A tryptophan on a beta strand is the most distinctive residue on the surface considered here, which belongs to an ASCH domain-containing protein from Rathayibacter. The binder was a nanobody, numbered sequentially along its chain rather than by an antibody scheme. All structures and outcomes below are computational predictions, plausible but never measured.

Target: MADELLGLVRRGVKTATASLAADGAPAAGEHWIVCDGGGIARVVLVTEEVRIGPLDSVDDAFAWAEGEGERTRESWLDGHRRYFSRTSPGGIGDVVFERFRVVWPEADAERAAAFLRSIGASRPEELDGTPAQD

Starting nanobody: EVQLVESGGGLVQPGGSLRLSCAASGGLSSIRSLGWFRQAPGKEREFVAAIDIRYGATAYADSVKGRFTISADNSKNTAYLQMNSLKPEDTAVYYCAKLGSGSGGDWGQGTLVTVSS

A model of the two together, with the target as the first chain:
């Protein structure tokens, strides 16, 4: 992972990522080692949520959680359409929308959690798990 | 598909040592990353240690750092968890699993480690 994106993950700014479904999808509960550009393990993540769907099914909540650029659906689509098109001759298929949290190092996990609490209601609904009011 | 089988558990005194083995029947070099996890009675399974097979990079839960060492021997298709300075709190069933795709559902039997006077 690029060192800039790794820094966002370690601080809790980035809690989501997207990939092509053709490349495979994680399952909730899976753990991942993330290395820096020098190949040194820096964090272990656990996958919390996975959704598969069309690229344009992304919403502002996911774009915010991904923590990159302007963090809006429109900005996210503009960047990811270009990115995935370079590796998808014949068209972009389904996308994996993954959410995760840091579990190691414990200091980074605590820092990321504290940051997420400090930004409160600006986060997507899943922060507290409160059911939508009908 | 790679099959992983844990062994090497047993009864040990506090302060003692054990080495766990994780044999990879389909070849260790086909696995990107391997992890050790543990589950104590009445608790959820928790992360212990991980290794990137290709680069040798390692990660350890804070509770085991400095006491446990994960390693891999591609010539023997086996990964190891060397556990030193064992404490009663380390008592658990220990599991190895490949990380990433496939780690979420196919836990083996594990190997029991009991640390007791």
């Amino acid at each position: 992972m690029a060192d800039e994106l790794l820094g966002l993950v370690r601080r809790g700014v980035k809690t989501a990522t997207a990939s092509l479904a053709a490349d495979g999808a994680p399952a909730a509960g899976e753990h991942w080692i993330v290395c820096d550009g020098g190949g040194i393990a820096r964090v272990v993540l656990v996958t919390e949520e996975v959704r598969i769907g069309p690229l344009d099914s992304v919403d502002d909540a996911f774009a915010w959680a991904e923590g990159e650029g302007e963090r809006t659906r429109e900005s996210w689509l503009d960047g990811h359409r270009r990115y995935f098109s370079r590796t998808s001759p014949g068209g972009i298929g389904d996308v994996v929308f993954e959410r995760f949290r840091v579990v190691w190092p414990e200091a980074d996990a605590e820092r990321a959690a504290a940051f997420l609490r400090s930004i409160g209601a600006s986060r997507p609904e899943e922060l507290d798990g409160t059911p939508a009011q009908d | 598909e790679v099959q992983l089988v844990e062994s090497g558990g047993g009864l040990v005194q506090p302060g003692g040592s054990l080495r766990l083995s994780c044999a990879a029947s389909g070849g260790l070099s086909s696995i990107r990353s391997l992890g050790w996890f543990r589950q104590a009675p009445g608790k959820e399974r928790e992360f212990v240690a991980a290794i990137d097979i290709r680069y040798g990079a390692t990660a350890y839960a804070d509770s085991v750092k400095g006491r446990f060492t994960i390693s891999a021997d591609n010539s023997k298709n086996t990964a190891y968890l060397q556990m030193n300075s064992l404490k009663p709190e380390d008592t658990a069933v220990y599991y190895c699993a490949k990380l990433g795709s496939g780690s979420g559902g196919d836990w083996g039997q594990g190997t029991l480690v009991t640390v007791s006077s």

The starting nanobody had no well-defined placement on the target. It served as the first parent sequence, meaning the best design so far, on which edits were made.

## Candidate 1

After T58S in CDR2 and S103D and G104W in CDR3, the binder was predicted to bind more loosely. Neither it nor the parent docked convincingly, so no contacts explained the drop.

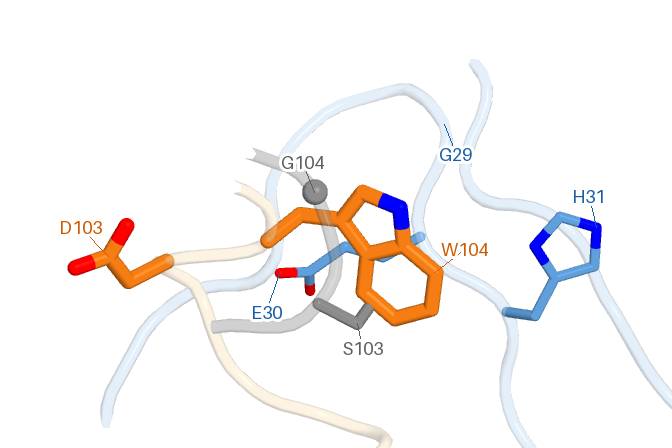
G104W and S103D near target G29, E30 and H31, with old side chains gray, new ones orange and target residues blue. In every panel, a dashed line is a polar contact in that particular model; a bond that most other predictions lack is treated as absent in the text.

## Candidate 2

S33K, A50M and S101G, one in each CDR, were expected to weaken binding. Two small side chains grew long and CDR3 gained flexibility, but the placement remained uncertain.

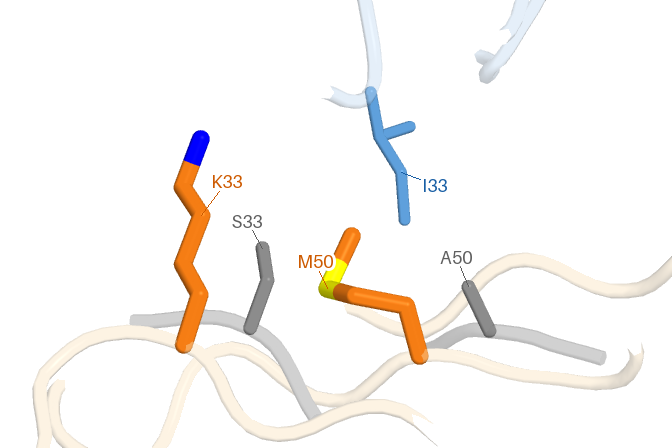
A50M and S33K near target I33.

## Candidate 3

With Y55F in CDR2 and G102E and S103T in CDR3, computed affinity declined relative to the parent sequence. Removing a hydroxyl and adding an acid left the complex undefined.

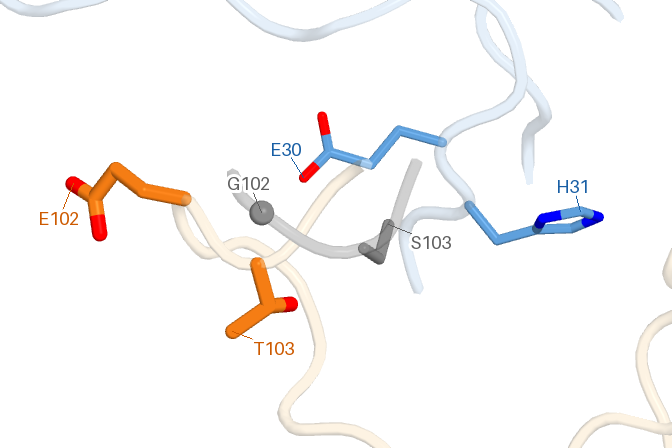
G102E and S103T near target E30 and H31.

## Candidate 4

Following Y55L in CDR2 and L99D in CDR3, the binder was predicted to hold less tightly. It gave up an aromatic ring and traded a hydrophobic side chain for a charge, with no reliable contacts to interpret.

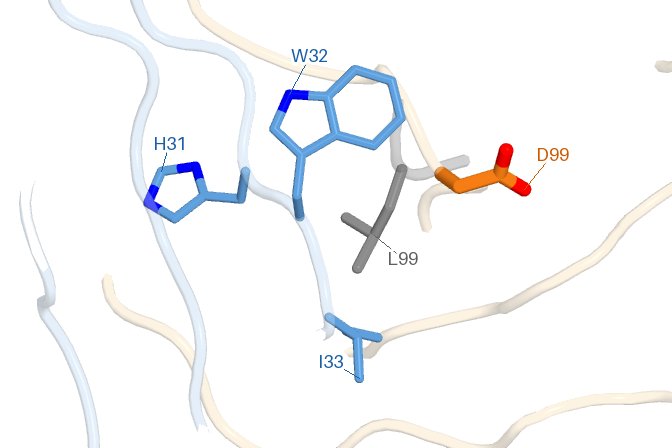
L99D near target H31, W32 and I33.

## Candidate 5

Set against the parent sequence, the I51V and A57Y variant was inferior in modelled binding. With these CDR2 edits, one trimming and one adding bulk, the binder settled on no particular site.

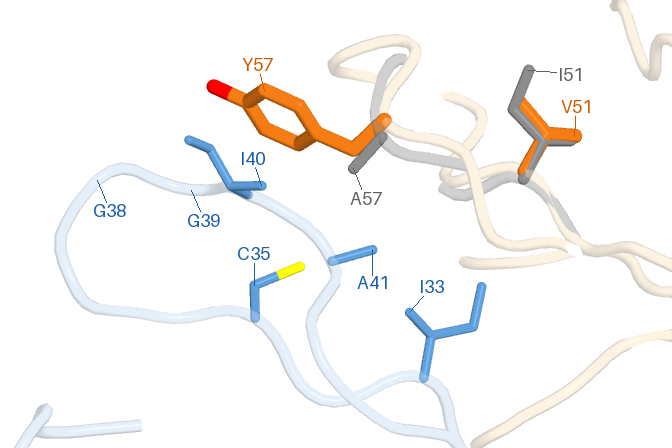
A57Y and I51V near target I33, C35 and G38 to A41.

## Candidate 6

After L99G, S101M and S103A, predicted binding was looser. Redistributing hydrophobic bulk along CDR3 did not anchor the loop.

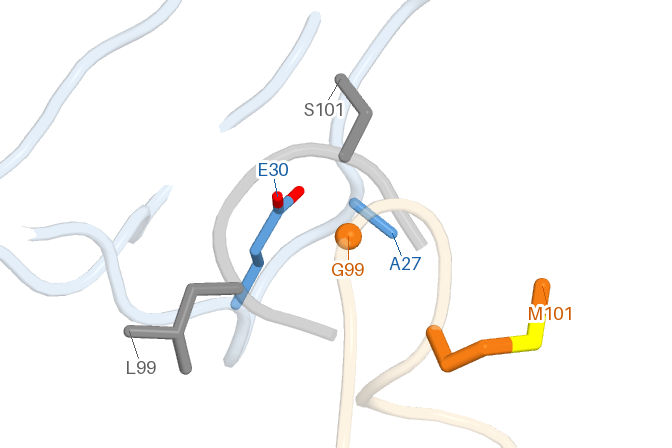
S101M and L99G near target A27 and E30, with the old binder overlaid on the new pose.

## Candidate 7

I51R in CDR2 and L99P in CDR3 were expected to weaken binding. Charge at a usually buried position and a proline could each disturb a loop, though no dependable complex showed whether they did.

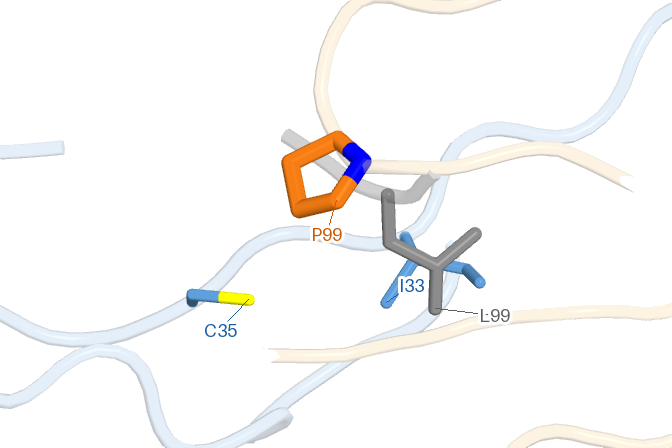
L99P near target I33 and C35, with the old binder overlaid on the new pose.

## Candidate 8

With D52L in CDR2 and G100K in CDR3, computed affinity declined. The docking was again too uncertain to give a reason, and the starting sequence remained the parent.

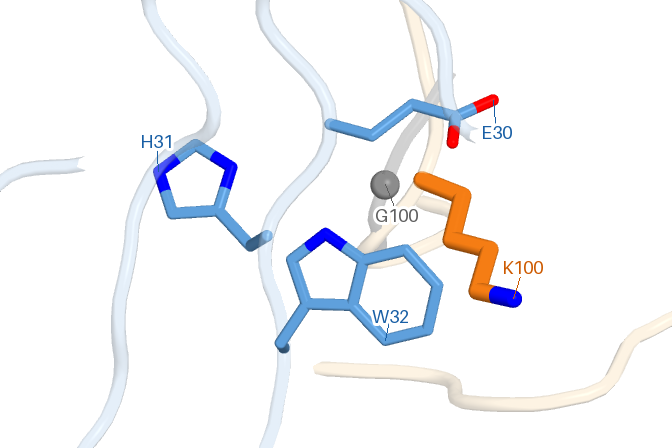
G100K near target E30, H31 and W32, with the old binder overlaid on the new pose.

## Candidate 9

Following L34I in CDR1, A57S in CDR2 and G105N in CDR3, the binder was predicted to hold far more tightly. A defined interface now appeared. Binder S57 hydrogen-bonded to the backbone of target G39 and A41, and binder N105 to that of target A28, while I34 made no lasting contact. Small polar side chains suit exposed loop backbone, which may explain the gain, although no edit was isolated. All three were carried forward.

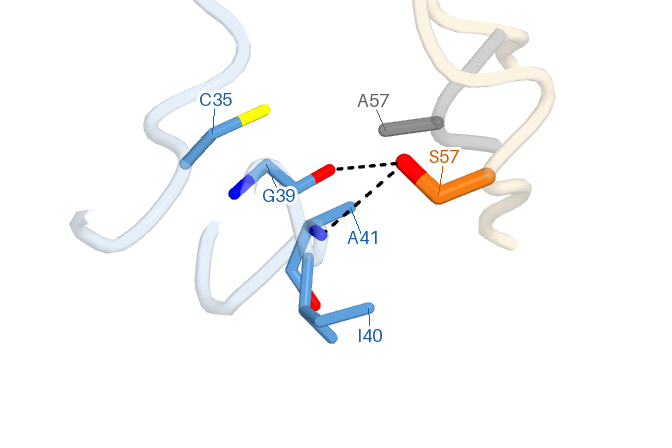
A57S near target C35, G39, I40 and A41.

## Candidate 10

Set against this new parent, the S33E, L99Y and G104N variant was far inferior in modelled binding. Binder S33 had rested on target I33, L99 on target H31 and I33, and G104 had grazed target A27 and E30. Now the binder lost its placement. An acid beside isoleucine, or extra bulk in CDR3, could have been responsible.

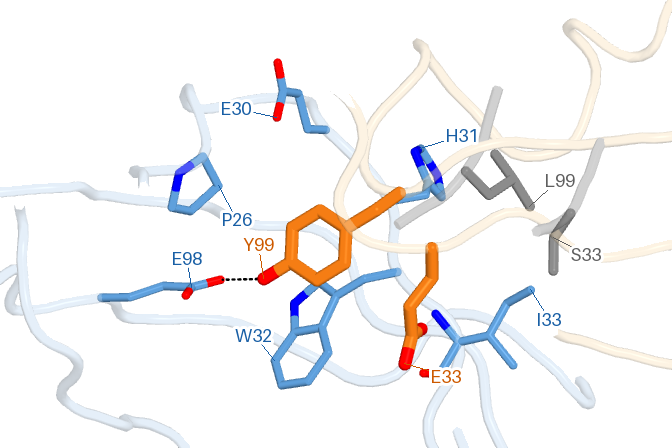
L99Y and S33E near target P26, E30 to I33 and E98.

## Candidate 11

After R32K and S33G in CDR1, the binder was predicted to bind tighter. R32 had made no persistent contact, whereas K32 brushed target I33, and binder position 33 went from packing on that isoleucine to only grazing it. These light contacts did not explain the gain. Both edits were kept.

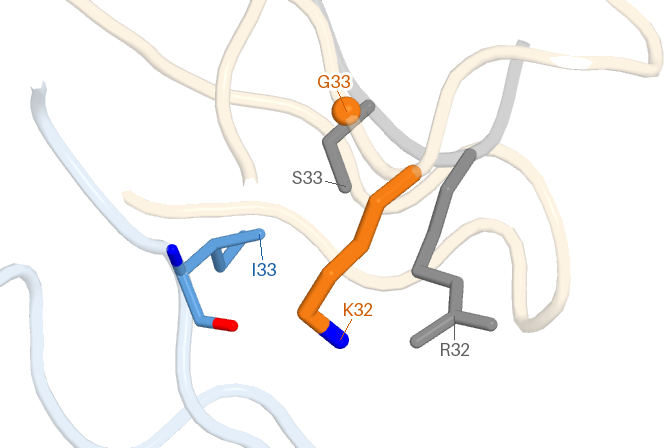
S33G and R32K near target I33.

## Candidate 12

S101N and N105G in CDR3 were expected to improve binding. S101 had skimmed target E30 and W32, while N101 hydrogen-bonded to E30 through its backbone. In the parent, N105 had bonded to the backbone of target G29 and packed on E30; the restored glycine merely brushed target A27. Binder G104 also lost a backbone bond to E30. The loop may have found a better seating around that glutamate, and N105 was evidently dispensable in this context. This became the parent sequence.

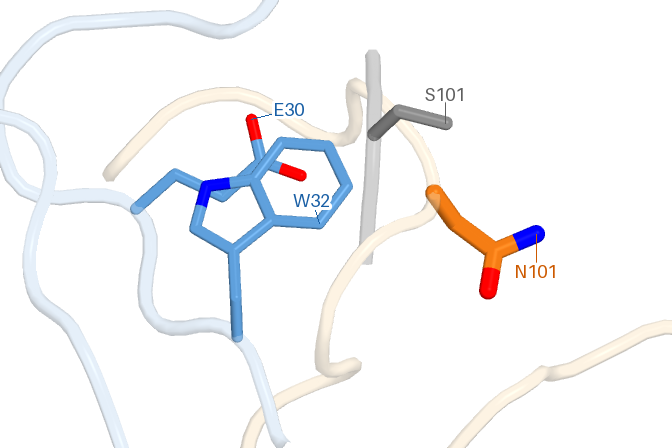
S101N near target E30 and W32.

## Candidate 13

With A59V in CDR2 and G104V in CDR3, computed affinity fell steeply. Binder A59 had packed on target W104, and binder G104 had lain lightly against target A27 and E30. The variant no longer docked reliably, suggesting that at least one position lacked room for a branched side chain.

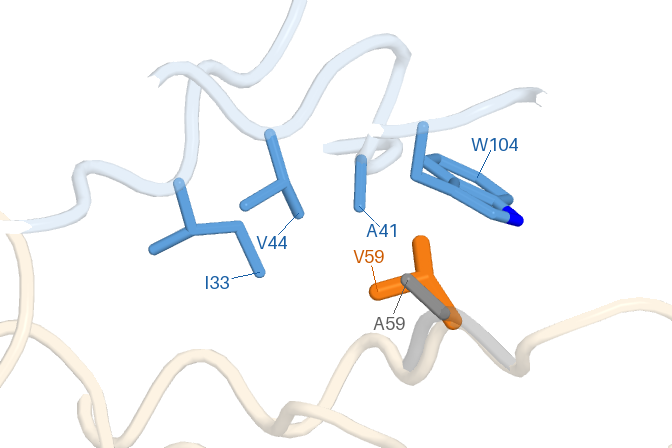
A59V near target I33, A41, V44 and W104, with the variant overlaid on the earlier design's pose.

## Candidate 14

Following G102S and G104S in CDR3, the binder was predicted to hold far less tightly. G102 had made a backbone hydrogen bond to target E30, but S102 only grazed target A25. S104 kept a faint contact with target A27 and lost the one with E30. The loop probably needed glycine's backbone freedom at one or both positions to wrap the glutamate.

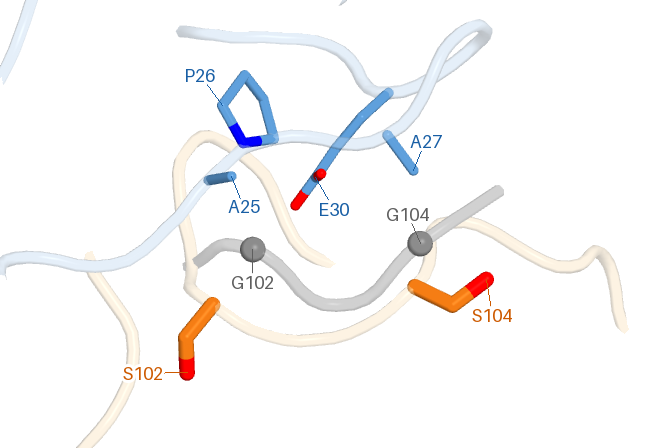
G102S and G104S near target A25, P26, A27 and E30.

## Candidate 15

Set against the parent sequence, the L99T and S103Q variant was far inferior in modelled binding. Q103 preserved serine's backbone bond to target E30, but T99 reached only target I33, where leucine had also covered H31. Elsewhere, binder A50 gained packing on target I33 and binder F47 lost target V103. The shorter side chain at 99 may have let the interface shift.

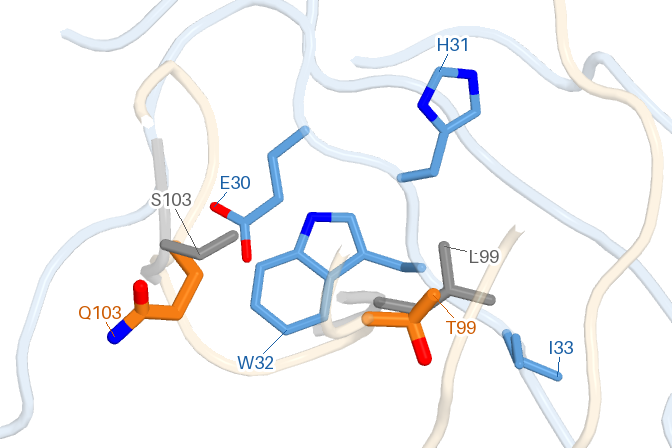
L99T and S103Q near target E30, H31, W32 and I33.

## Candidate 16

After D52R and S57V in CDR2, predicted binding was far looser. Binder D52 had packed on target I33 and C35, while S57 had bonded to the backbone of target G39 and A41 and lain against I40. No stable arrangement survived. Valine has no hydroxyl for those bonds, and arginine may have been too long for the space at 52.

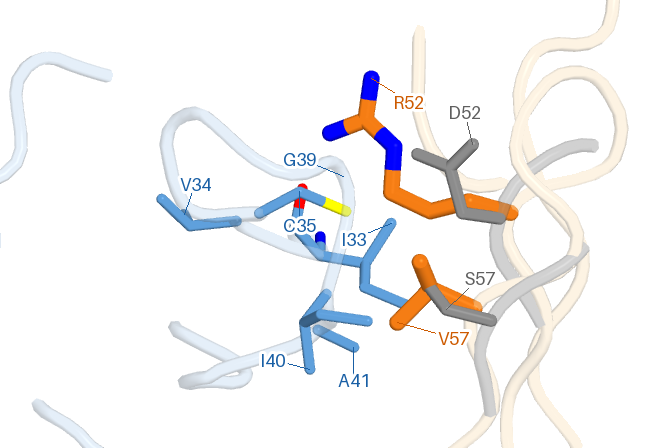
S57V and D52R near target I33 to C35 and G39 to A41, with the variant overlaid on the earlier design's pose.

## Candidate 17

A50D and D52Q in CDR2 were expected to weaken binding greatly. Binder A50 had just reached target I33 and V44, beside the packing of D52 on target I33 and C35. The variant found no consistent placement. Burying a carboxylate against those hydrophobic residues was a plausible cause, though the longer glutamine could also have contributed.

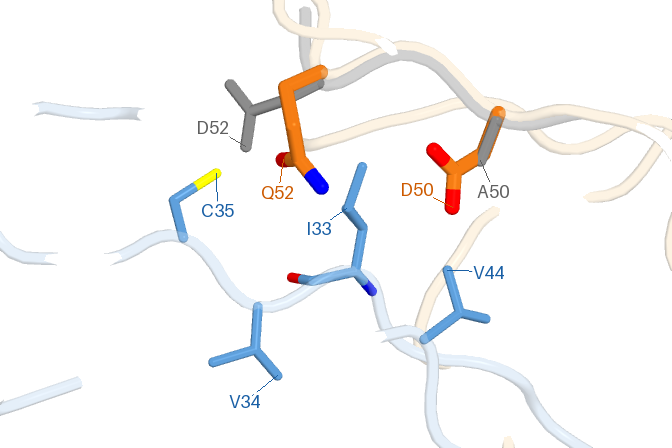
D52Q and A50D near target I33, V34, C35 and V44, with the variant overlaid on the earlier design's pose.

## The best design

Candidate 12 was the best overall, with a well-defined modelled interface and far better predicted binding than the start. It carried R32K, S33G, L34I, A57S and S101N.

Final nanobody: EVQLVESGGGLVQPGGSLRLSCAASGGLSSIKGIGWFRQAPGKEREFVAAIDIRYGSTAYADSVKGRFTISADNSKNTAYLQMNSLKPEDTAVYYCAKLGNGSGGDWGQGTLVTVSS

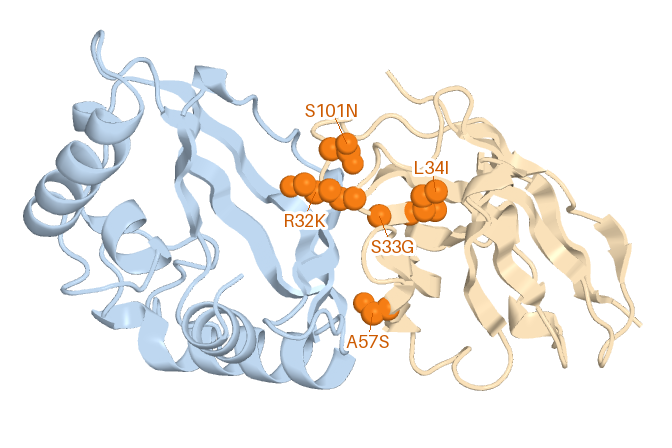
The whole final complex, with the target pale blue, the binder pale orange and side chains that differ from the start as orange spheres.

## What this target wants

The predictions favored a flexible CDR3 offering its backbone to the target: binder N101, G102 and S103 to target E30, and binder G100 to the backbone of H31. Glycines at binder 102 and 104 suited this arrangement, with leucine at 99 covering target H31 and I33.

In CDR2 they favored a small hydroxyl at 57 for the backbone of target G39 and A41, a compact D52 on target I33 and C35, aromatic Y55 on target C35 and G39, and alanines at 50 and 59, the latter against target W104.

The framework mattered to the modelled interface too. Binder F37 packed on target H31, and F47 on target V44, V103 and W104. The backbones of binder Y60 and D62 bonded to target W104 and E106 respectively, although D62 also brought like charges together. None of these framework positions was edited.

The predictions disfavored new charge facing the hydrophobic patch around target I33 and V44, added bulk at binder 52, 59, 102 or 104, and loss of L99 or the S57 hydroxyl. Since edits always came in groups, each of these preferences remained an inference.